Scientist: The target is an ATP-binding protein from Actinospica.

Target sequence: MRDETTGDEGAGFTGPGGAAAQAPADKPADKPVEPESAELLPESEVFIEIPADRLFVVLARSAAVHLGAVLHLGITDVTDLRLAVDEACALFLLHPAFPDGGAIGLACRFAAYQEELRVTVRAPVPPGFAPDTEGIGWIMLGALVDDLAWTRQDGFGTVTLTKRFRQPRAT

Starting binder sequence: IFFMDDGRLRVFDEDGDEILVIDFRKFAEEKNFEIRIRVQLDGDRIRIIYEENGEEEEFYIDRQ

Co-folded model of the target and the binder:
């Protein structure tokens, strides 16, 4: 019984491993690369874990601005990325079911691929936790980025944001 | 306290001394570049664990 065919499974490229089963990984995804799904291997990566407290979100927000700038995103795209990271953190921190406490952290991952920056915000969440996909925060988040997904696996919830580069990354 | 400047994040302790500089420019300039930053509350202190390409350092800031 493989019920991970619904949209909660990530497309098999990043995040929790269980979501990979439905991605078209056995066909080259338009761009053949290494024998082992090279889309899973970023060129560079920044990983940030902070306490689940709005006081520390500034670290993830500042990283988003700066990484967007060093990747030569335009000013509008950097601003959108910053807001998107703020909002992705808020999906956890402001959710009424999200556990309070400094023992729980948010894990933010910024991964640069050849044609896109992929950002994940991940935290342990109680059963049934999910973003309000009809809420203003989710709708705004979808408008700020090129791709937006939510997955939940092994007691962790993950928001995945994708910002595609307008030009290929320089050498 | 965090400052972002010219591709660098600067972290200062409670006395205003710079304890960590993170150079994000390498994210765009190098392949296989990896940074990990973990911030933890440790009683009345903030513990920062910085790792660059497998080399780890640890810093503390008092929370007052």
């Amino acid at each position: 019984m493989r019920d991970e065919t619904t949209g909660d499974e990530g497309a098999g490229f990043t995040g929790p491993g269980g979501a990979a089963a439905q991605a078209p990984a056995d066909k080259p995804a338009d761009k053949p690369v290494e024998p082992e799904s090279a889309e899973l291997l970023p060129e560079s990566e920044v990983f940030i874990e902070i306490p689940a407290d709005r006081l520390f979100v500034v670290l993830a927000r500042s990283a988003a601005v700066h990484l967007g700038a060093v990747l030569h995103l335009g000013i509008t795209d950097v601003t959108d990325l910053r807001l998107a990271v703020d909002e992705a953190c808020a999906l956890f921190l402001l959710h009424p079911a999200f556990p309070d406490g400094g023992a729980i952290g948010l894990a933010c991952r910024f991964a640069a691929y050849q044609e896109e920056l992929r950002v994940t915000v991940r935290a342990p969440v109680p059963p049934g936790f999910a973003p309000d996909t009809e809420g203003i925060g989710w709708i705004m988040l979808g408008a700020l980025v090129d791709d937006l997904a939510w997955t939940r696996q092994d007691g962790f919830g993950t928001v995945t944001l994708t910002k595609r580069f307008r030009q290929p990354r320089a050498t | 306290i965090f400052f972002m400047d010219d591709g660098r994040l600067r972290v200062f302790d409670e006395d205003g001394d710079e304890i960590l500089v993170i150079d994000f420019r390498k994210f765009a300039e190098e392949k296989n570049f990896e940074i990990r930053i973990r911030v933890q509350l440790d009683g009345d202190r903030i513990r920062i664990i910085y790792e660059e390409n497998g080399e780890e350092e640890e810093f503390y800031i008092d929370r007052q």

All structures and outcomes here are computed predictions, with no binding measurements behind them.

The first trial is F24L/K31I. Binder F24 rests against target V46, H66 and L67, while K31 only grazes target E43 and S44. What happens?

Colleague: Predicted binding is essentially unchanged, so the starting design remains the running best. Leucine keeps only the L67 contact, and I31 stays peripheral. A smaller hydrophobic side chain seems adequate at 24.

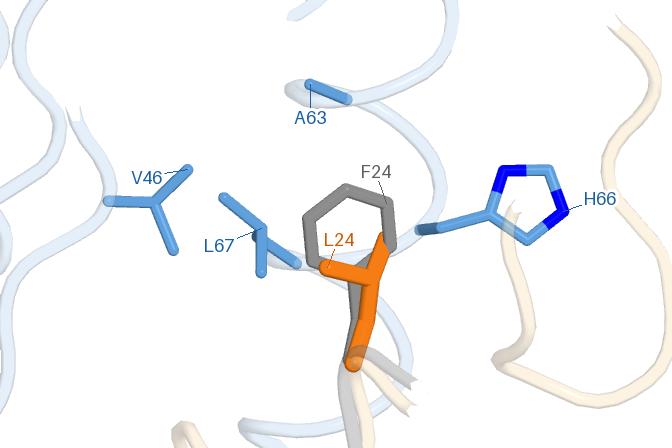
F24L near target V46, A63, H66 and L67, with the old side chain gray, the new one orange and target residues blue. Only one of the repeated predictions is pictured each time, with dashes for its possible hydrogen bonds; a bond that most other predictions lack is treated as absent in the text.

Scientist: Next is E30D/I37T. Binder E30 makes a backbone hydrogen bond with target S44. I37 pairs its backbone with target F47 and E49 and touches I48.

Colleague: Computed binding goes down. Those hydrogen bonds survive, but T37 loses I48, and binder F27 and A28 lose target F110 and R169, respectively. Threonine may be too small and polar here, though D30 could contribute.

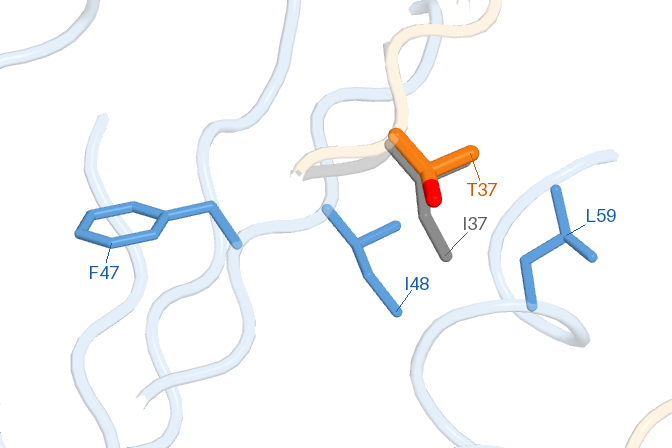
I37T beside target F47, I48 and L59.

Scientist: And F2L/F27L? Binder F2 has no steady contact, while F27 nestles among target S44, E45, V46, L67, L71, F110, A111, A112 and L117.

Colleague: The prediction comes out about level. L27 retains only S44, V46 and L67, and the binder's hydrogen bonds to S44 and R169 disappear. The contacts don't explain why so much loss is tolerated.

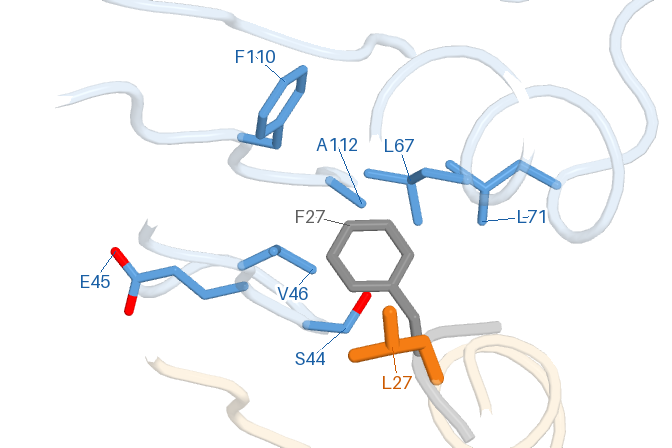
F27L among target S44, E45, V46, L67, L71, F110 and A112.

Scientist: What about E30T/R36V? Binder E30 bonds to target S44, and R36 lies against target F47.

Colleague: Predicted binding holds steady. Both contacts persist, and binder R38 gains a salt bridge to target E49 while A28 loses R169. Neither original charge appears essential.

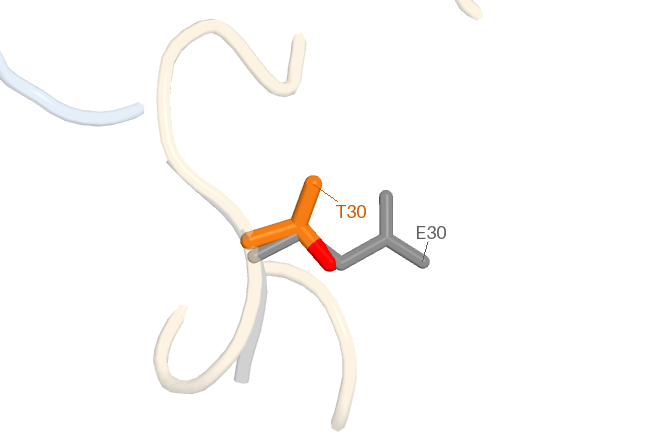
E30T, with no target residue close enough to draw.

Scientist: Then M4F/I35A. Binder M4 touches target H66. I35 pairs its backbone with target E45 and F47, its side chain meeting V46.

Colleague: Computed binding goes up, making this the running best. F4 spreads across L59, S62, A63 and H66 on the target helix, and binder L9 reaches L59. A35 gives up V46 but keeps the strand pairing, while binder R8 and F24 lose H66. The broad ring probably covers the helix better, and alanine may let the binder settle closer.

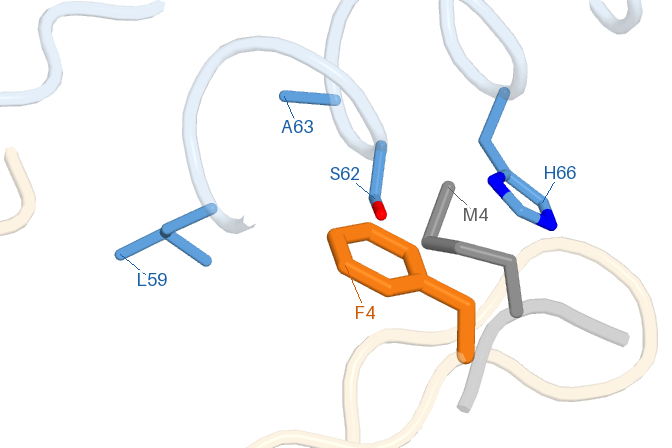
M4F against target L59, S62, A63 and H66.

Scientist: From there, A28P/A35V? Binder A28 touches target V70 and L71, and A35 pairs with the target strand.

Colleague: That comes out behind in the prediction. P28 keeps only V70, and although V35 still pairs, binder F4 loses target L59 and A63. Proline, lacking a backbone NH, may strain the binder helix, or valine's bulk may shift the fit.

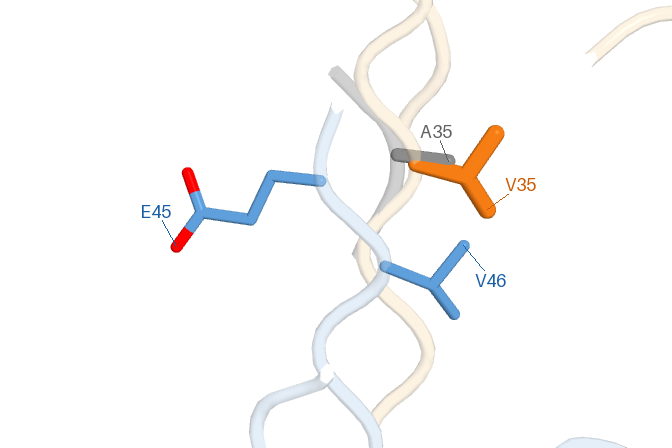
A35V beside target E45 and V46.

Scientist: How about E34D/V39L? Binder E34 sits near the like charge of target E45. V39 pairs with target E49 and touches I50, P51 and F56.

Colleague: Predicted binding is about the same, so neither is kept. Aspartate leaves the charge repulsion in place, and L39 trades P51 for L59, plausibly an even exchange.

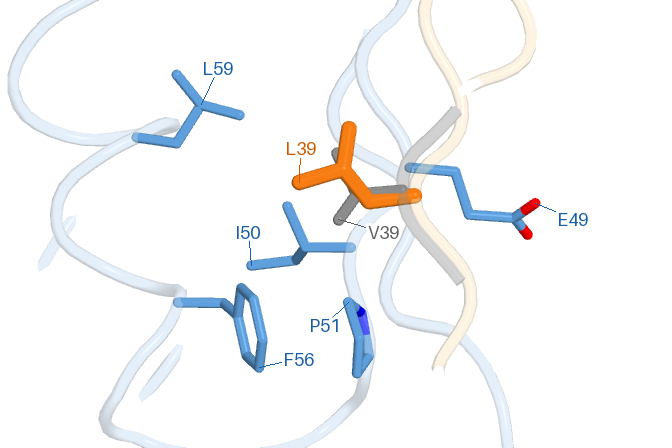
V39L near target E49, I50, P51, F56 and L59.

Scientist: Next, R25K/F27Y. Binder R25 skims target V70, and F27 occupies the pocket lined by target V46, L67, L71, F110, A112 and L117.

Colleague: The pair is predicted to diminish binding. K25 stays marginal. Y27 adds hydrogen bonds to the backbone of F110 and A112 but loses L117. Burying a hydroxyl in this greasy pocket may cost more than those bonds repay.

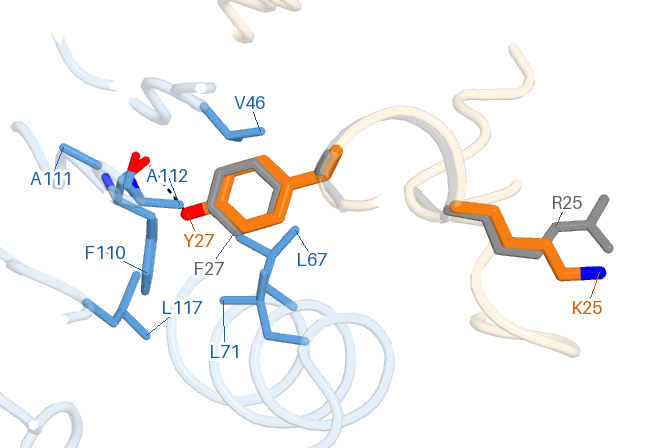
F27Y and R25K, with target V46, L67, L71, F110, A111, A112 and L117.

Scientist: And G7Q/E34T? Binder G7 hardly reaches target H66, and E34 still faces target E45.

Colleague: Predicted binding is improved, and both enter the running best. Q7 lies against target V70, binder F24 regains H66, and T34 removes the like-charge pairing. Added contact and relieved repulsion could each help.

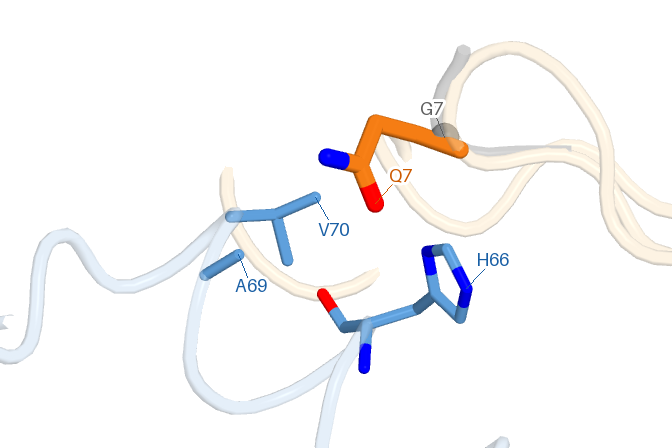
G7Q beside target H66, A69 and V70.

Scientist: Now I1S/V39I. Binder I1 has no stable contact, while V39 touches target I50, P51 and F56.

Colleague: This comes out ahead in the prediction and becomes the running best. S1 stays off the interface. I39 exchanges I50 for L59 and, unlike leucine, keeps P51 along with F56. Its branched shape may fit this hydrophobic patch better, though serine's share is unknown.

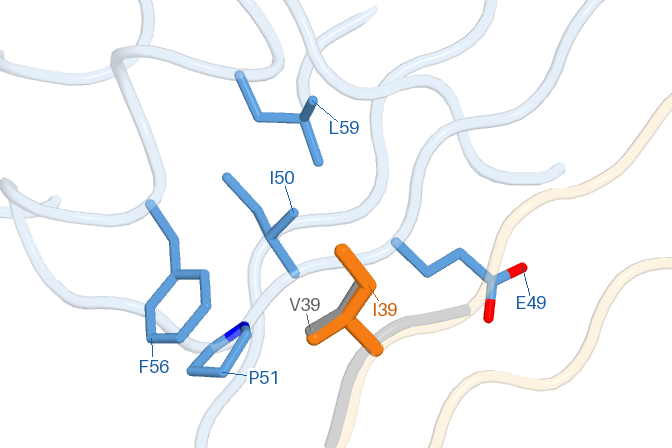
V39I, with the old binder overlaid on the new pose, near target E49, I50, P51, F56 and L59.

Scientist: What of R8K/D42E? Neither binder residue now contacts the target consistently.

Colleague: Computed binding barely moves. Both replacements preserve charge and stay clear of the target, which probably explains it.

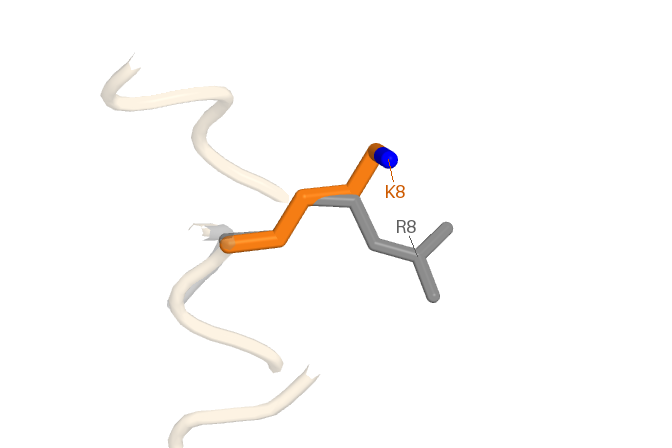
R8K, with no target residue within drawing range.

Scientist: Then F27N/F33N. Binder F27 fills its pocket, and F33 pairs its backbone with target E45.

Colleague: By the model, this design is far less likely to bind. N33 still pairs, but N27 merely brushes target S44, and binder Q7, A28 and E30 lose contacts too. Emptying the hydrophobic pocket is the likely cause, although losing F33 could also unsettle the binder's fold.

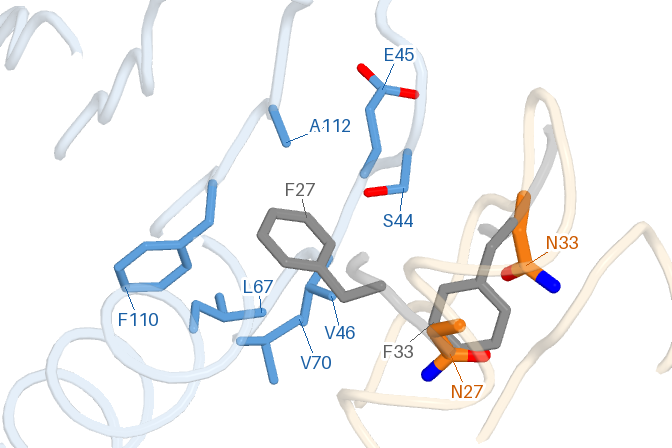
F27N and F33N, with target S44, E45, V46, L67, V70, F110 and A112.

Scientist: And V21E/K31P? Binder V21 has no steady contact, and K31 just skirts target E43.

Colleague: Predicted binding is effectively unchanged. E21 stays away from the target and P31 remains marginal. This loop apparently accommodates proline.

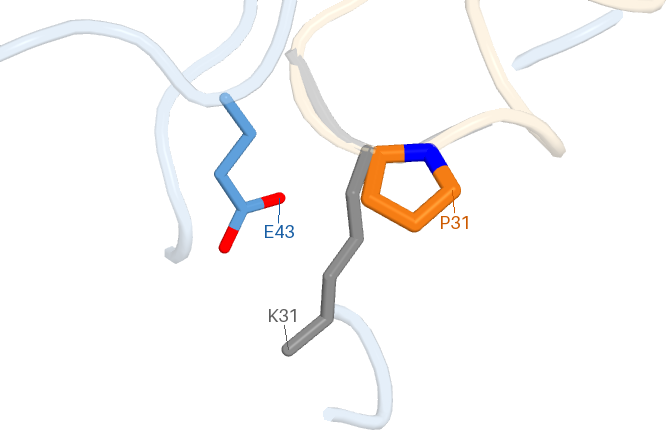
K31P near target E43.

Scientist: Next is F4M/E14I. Binder F4 covers target L59, S62, A63 and H66, while E14 makes no lasting contact.

Colleague: Computed binding goes down. Methionine holds S62 and H66 but loses L59 and A63. Since I14 stays off the interface, the missing ring is the likelier explanation.

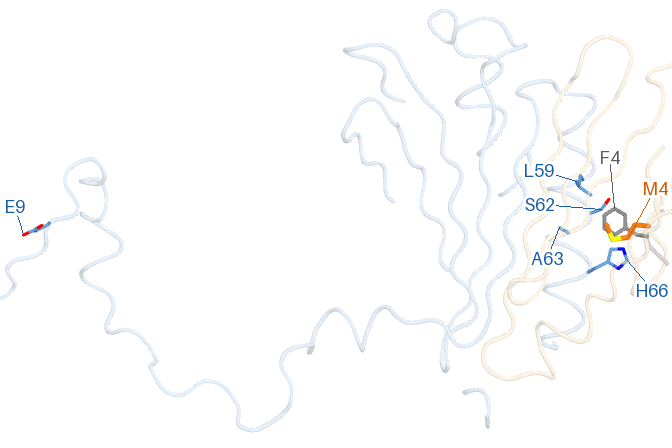
F4M with target E9, L59, S62, A63 and H66.

Scientist: What about F24V/I37L? Binder F24 touches target A63, H66 and L67, and I37 pairs with target F47 and E49.

Colleague: They finish roughly level with the running best in the prediction. V24 swaps A63 for V70 and L37 keeps the pairing, though binder Q7 loses target H66 and V70. Both positions seem to accept other hydrophobic shapes.

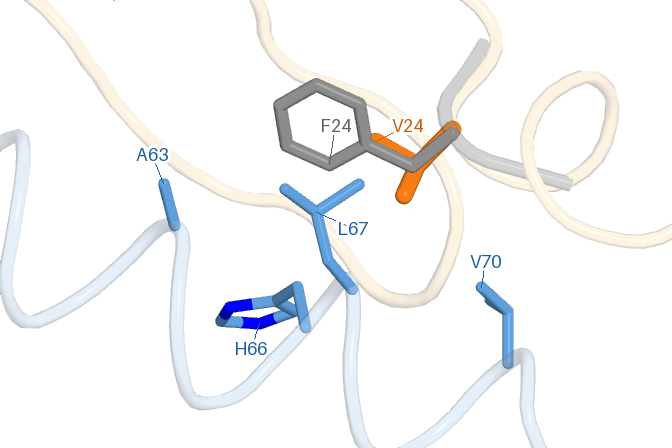
F24V beside target A63, H66, L67 and V70.

Scientist: And R25I/L41I? Binder R25 grazes target V70, while L41 rests on target P51 and F56.

Colleague: Predicted binding is reduced. I25 gains firmer contact with V70, but I41 loses F56, even as binder I46 picks it up. Branching nearer the backbone may shorten the reach at 41, though contacts also slip around binder Q7, F24 and F27.

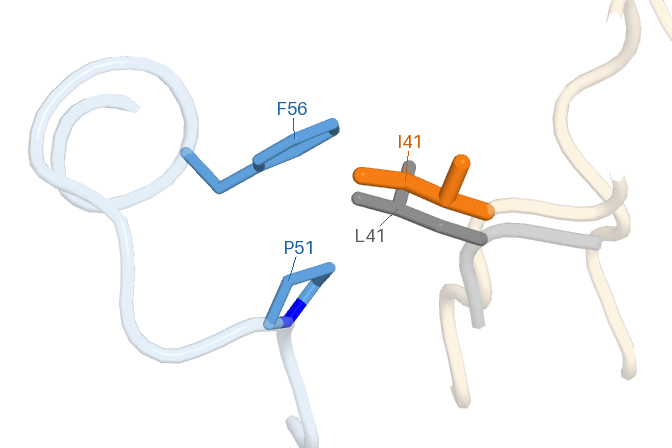
L41I near target P51 and F56.

Scientist: Then F3R/A35H. Binder F3 has no steady contact, and A35 pairs with target E45 and F47.

Colleague: Computed binding goes down sharply. H35 still pairs and now touches target V46, but binder E30 loses S44 and R36 loses E49. Histidine may crowd the junction between the strands. R3 remains off the interface, though it could disturb the binder's fold.

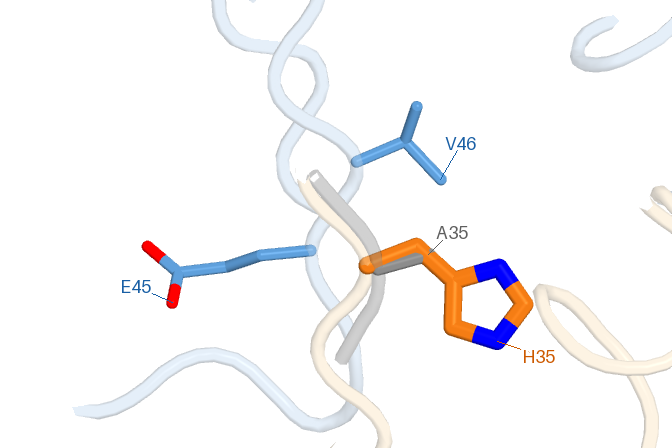
A35H beside target E45 and V46.

Scientist: How about Q7E/R38S? Binder Q7 hydrogen-bonds to target H66 and touches V70, while R38 forms a salt bridge with target E49.

Colleague: Predicted binding stays much the same. E7 keeps both contacts, and S38 hydrogen-bonds to E49, so the salt bridge looks dispensable.

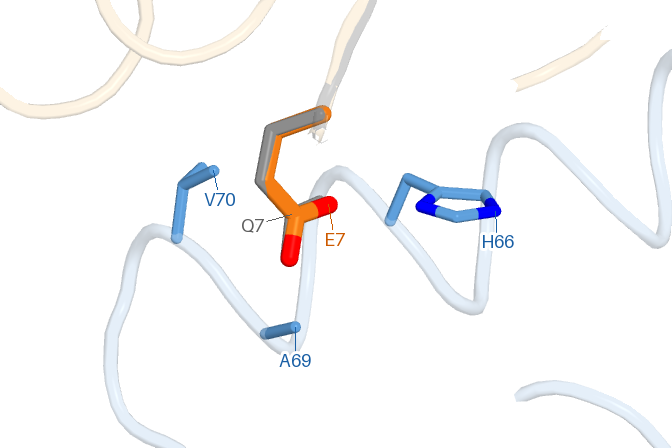
Q7E, with the old binder overlaid on the new pose, near target H66, A69 and V70.

Scientist: And F4M/A35I? Binder F4 lies across the target helix, and A35 pairs with the target strand.

Colleague: This comes out far behind in the prediction. M4 again loses target L59 and A63. I35 regains V46, but binder Q7 loses its H66 bond, F24 loses A63 and R36 loses E49. The drop exceeds that of F4M/E14I, suggesting that bulk at 35 carries its own cost.

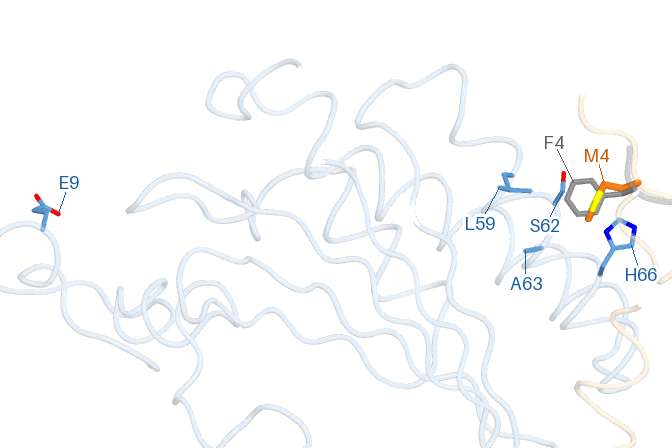
F4M in this design, with target E9, L59, S62, A63 and H66.

Scientist: Which design is best overall?

Colleague: The one carrying I1S/M4F/G7Q/E34T/I35A/V39I. Its predicted binding is greatly improved over the start, and the modelled interface is confident.

Final sequence: SFFFDDQRLRVFDEDGDEILVIDFRKFAEEKNFTARIRIQLDGDRIRIIYEENGEEEEFYIDRQ

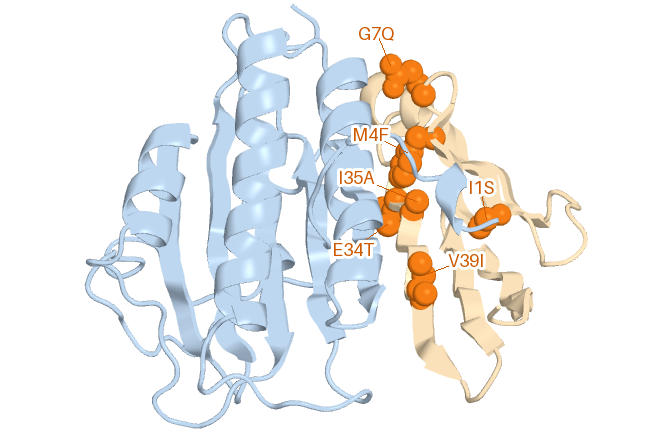
The final complex, with the target pale blue, the binder pale orange and side chains that differ from the start as orange spheres.

Scientist: So what does this target want from a binder?

Colleague: The predictions favor a binder strand, with the loop leading into it, that pairs from residue 32 to 39 along target E43 to E49, flanked by hydrophobic contacts. Binder 4 does best as phenylalanine across target L59, S62, A63 and H66. Binder 27 needs a nonpolar side chain, phenylalanine or leucine, at the pocket by V46 and L67. I39 and L41 suit the patch around target P51 and F56, while 24 and 37 accept varied hydrophobic residues. Alanine is favored at 35, a neutral residue at 34, and glutamine or glutamate at 7, reaching target H66 and V70.

The predictions argue against polar groups at 27 or 37, bulk at 35, and possibly proline at 28 or isoleucine at 41. Because replacements come in pairs, these individual preferences remain inferences.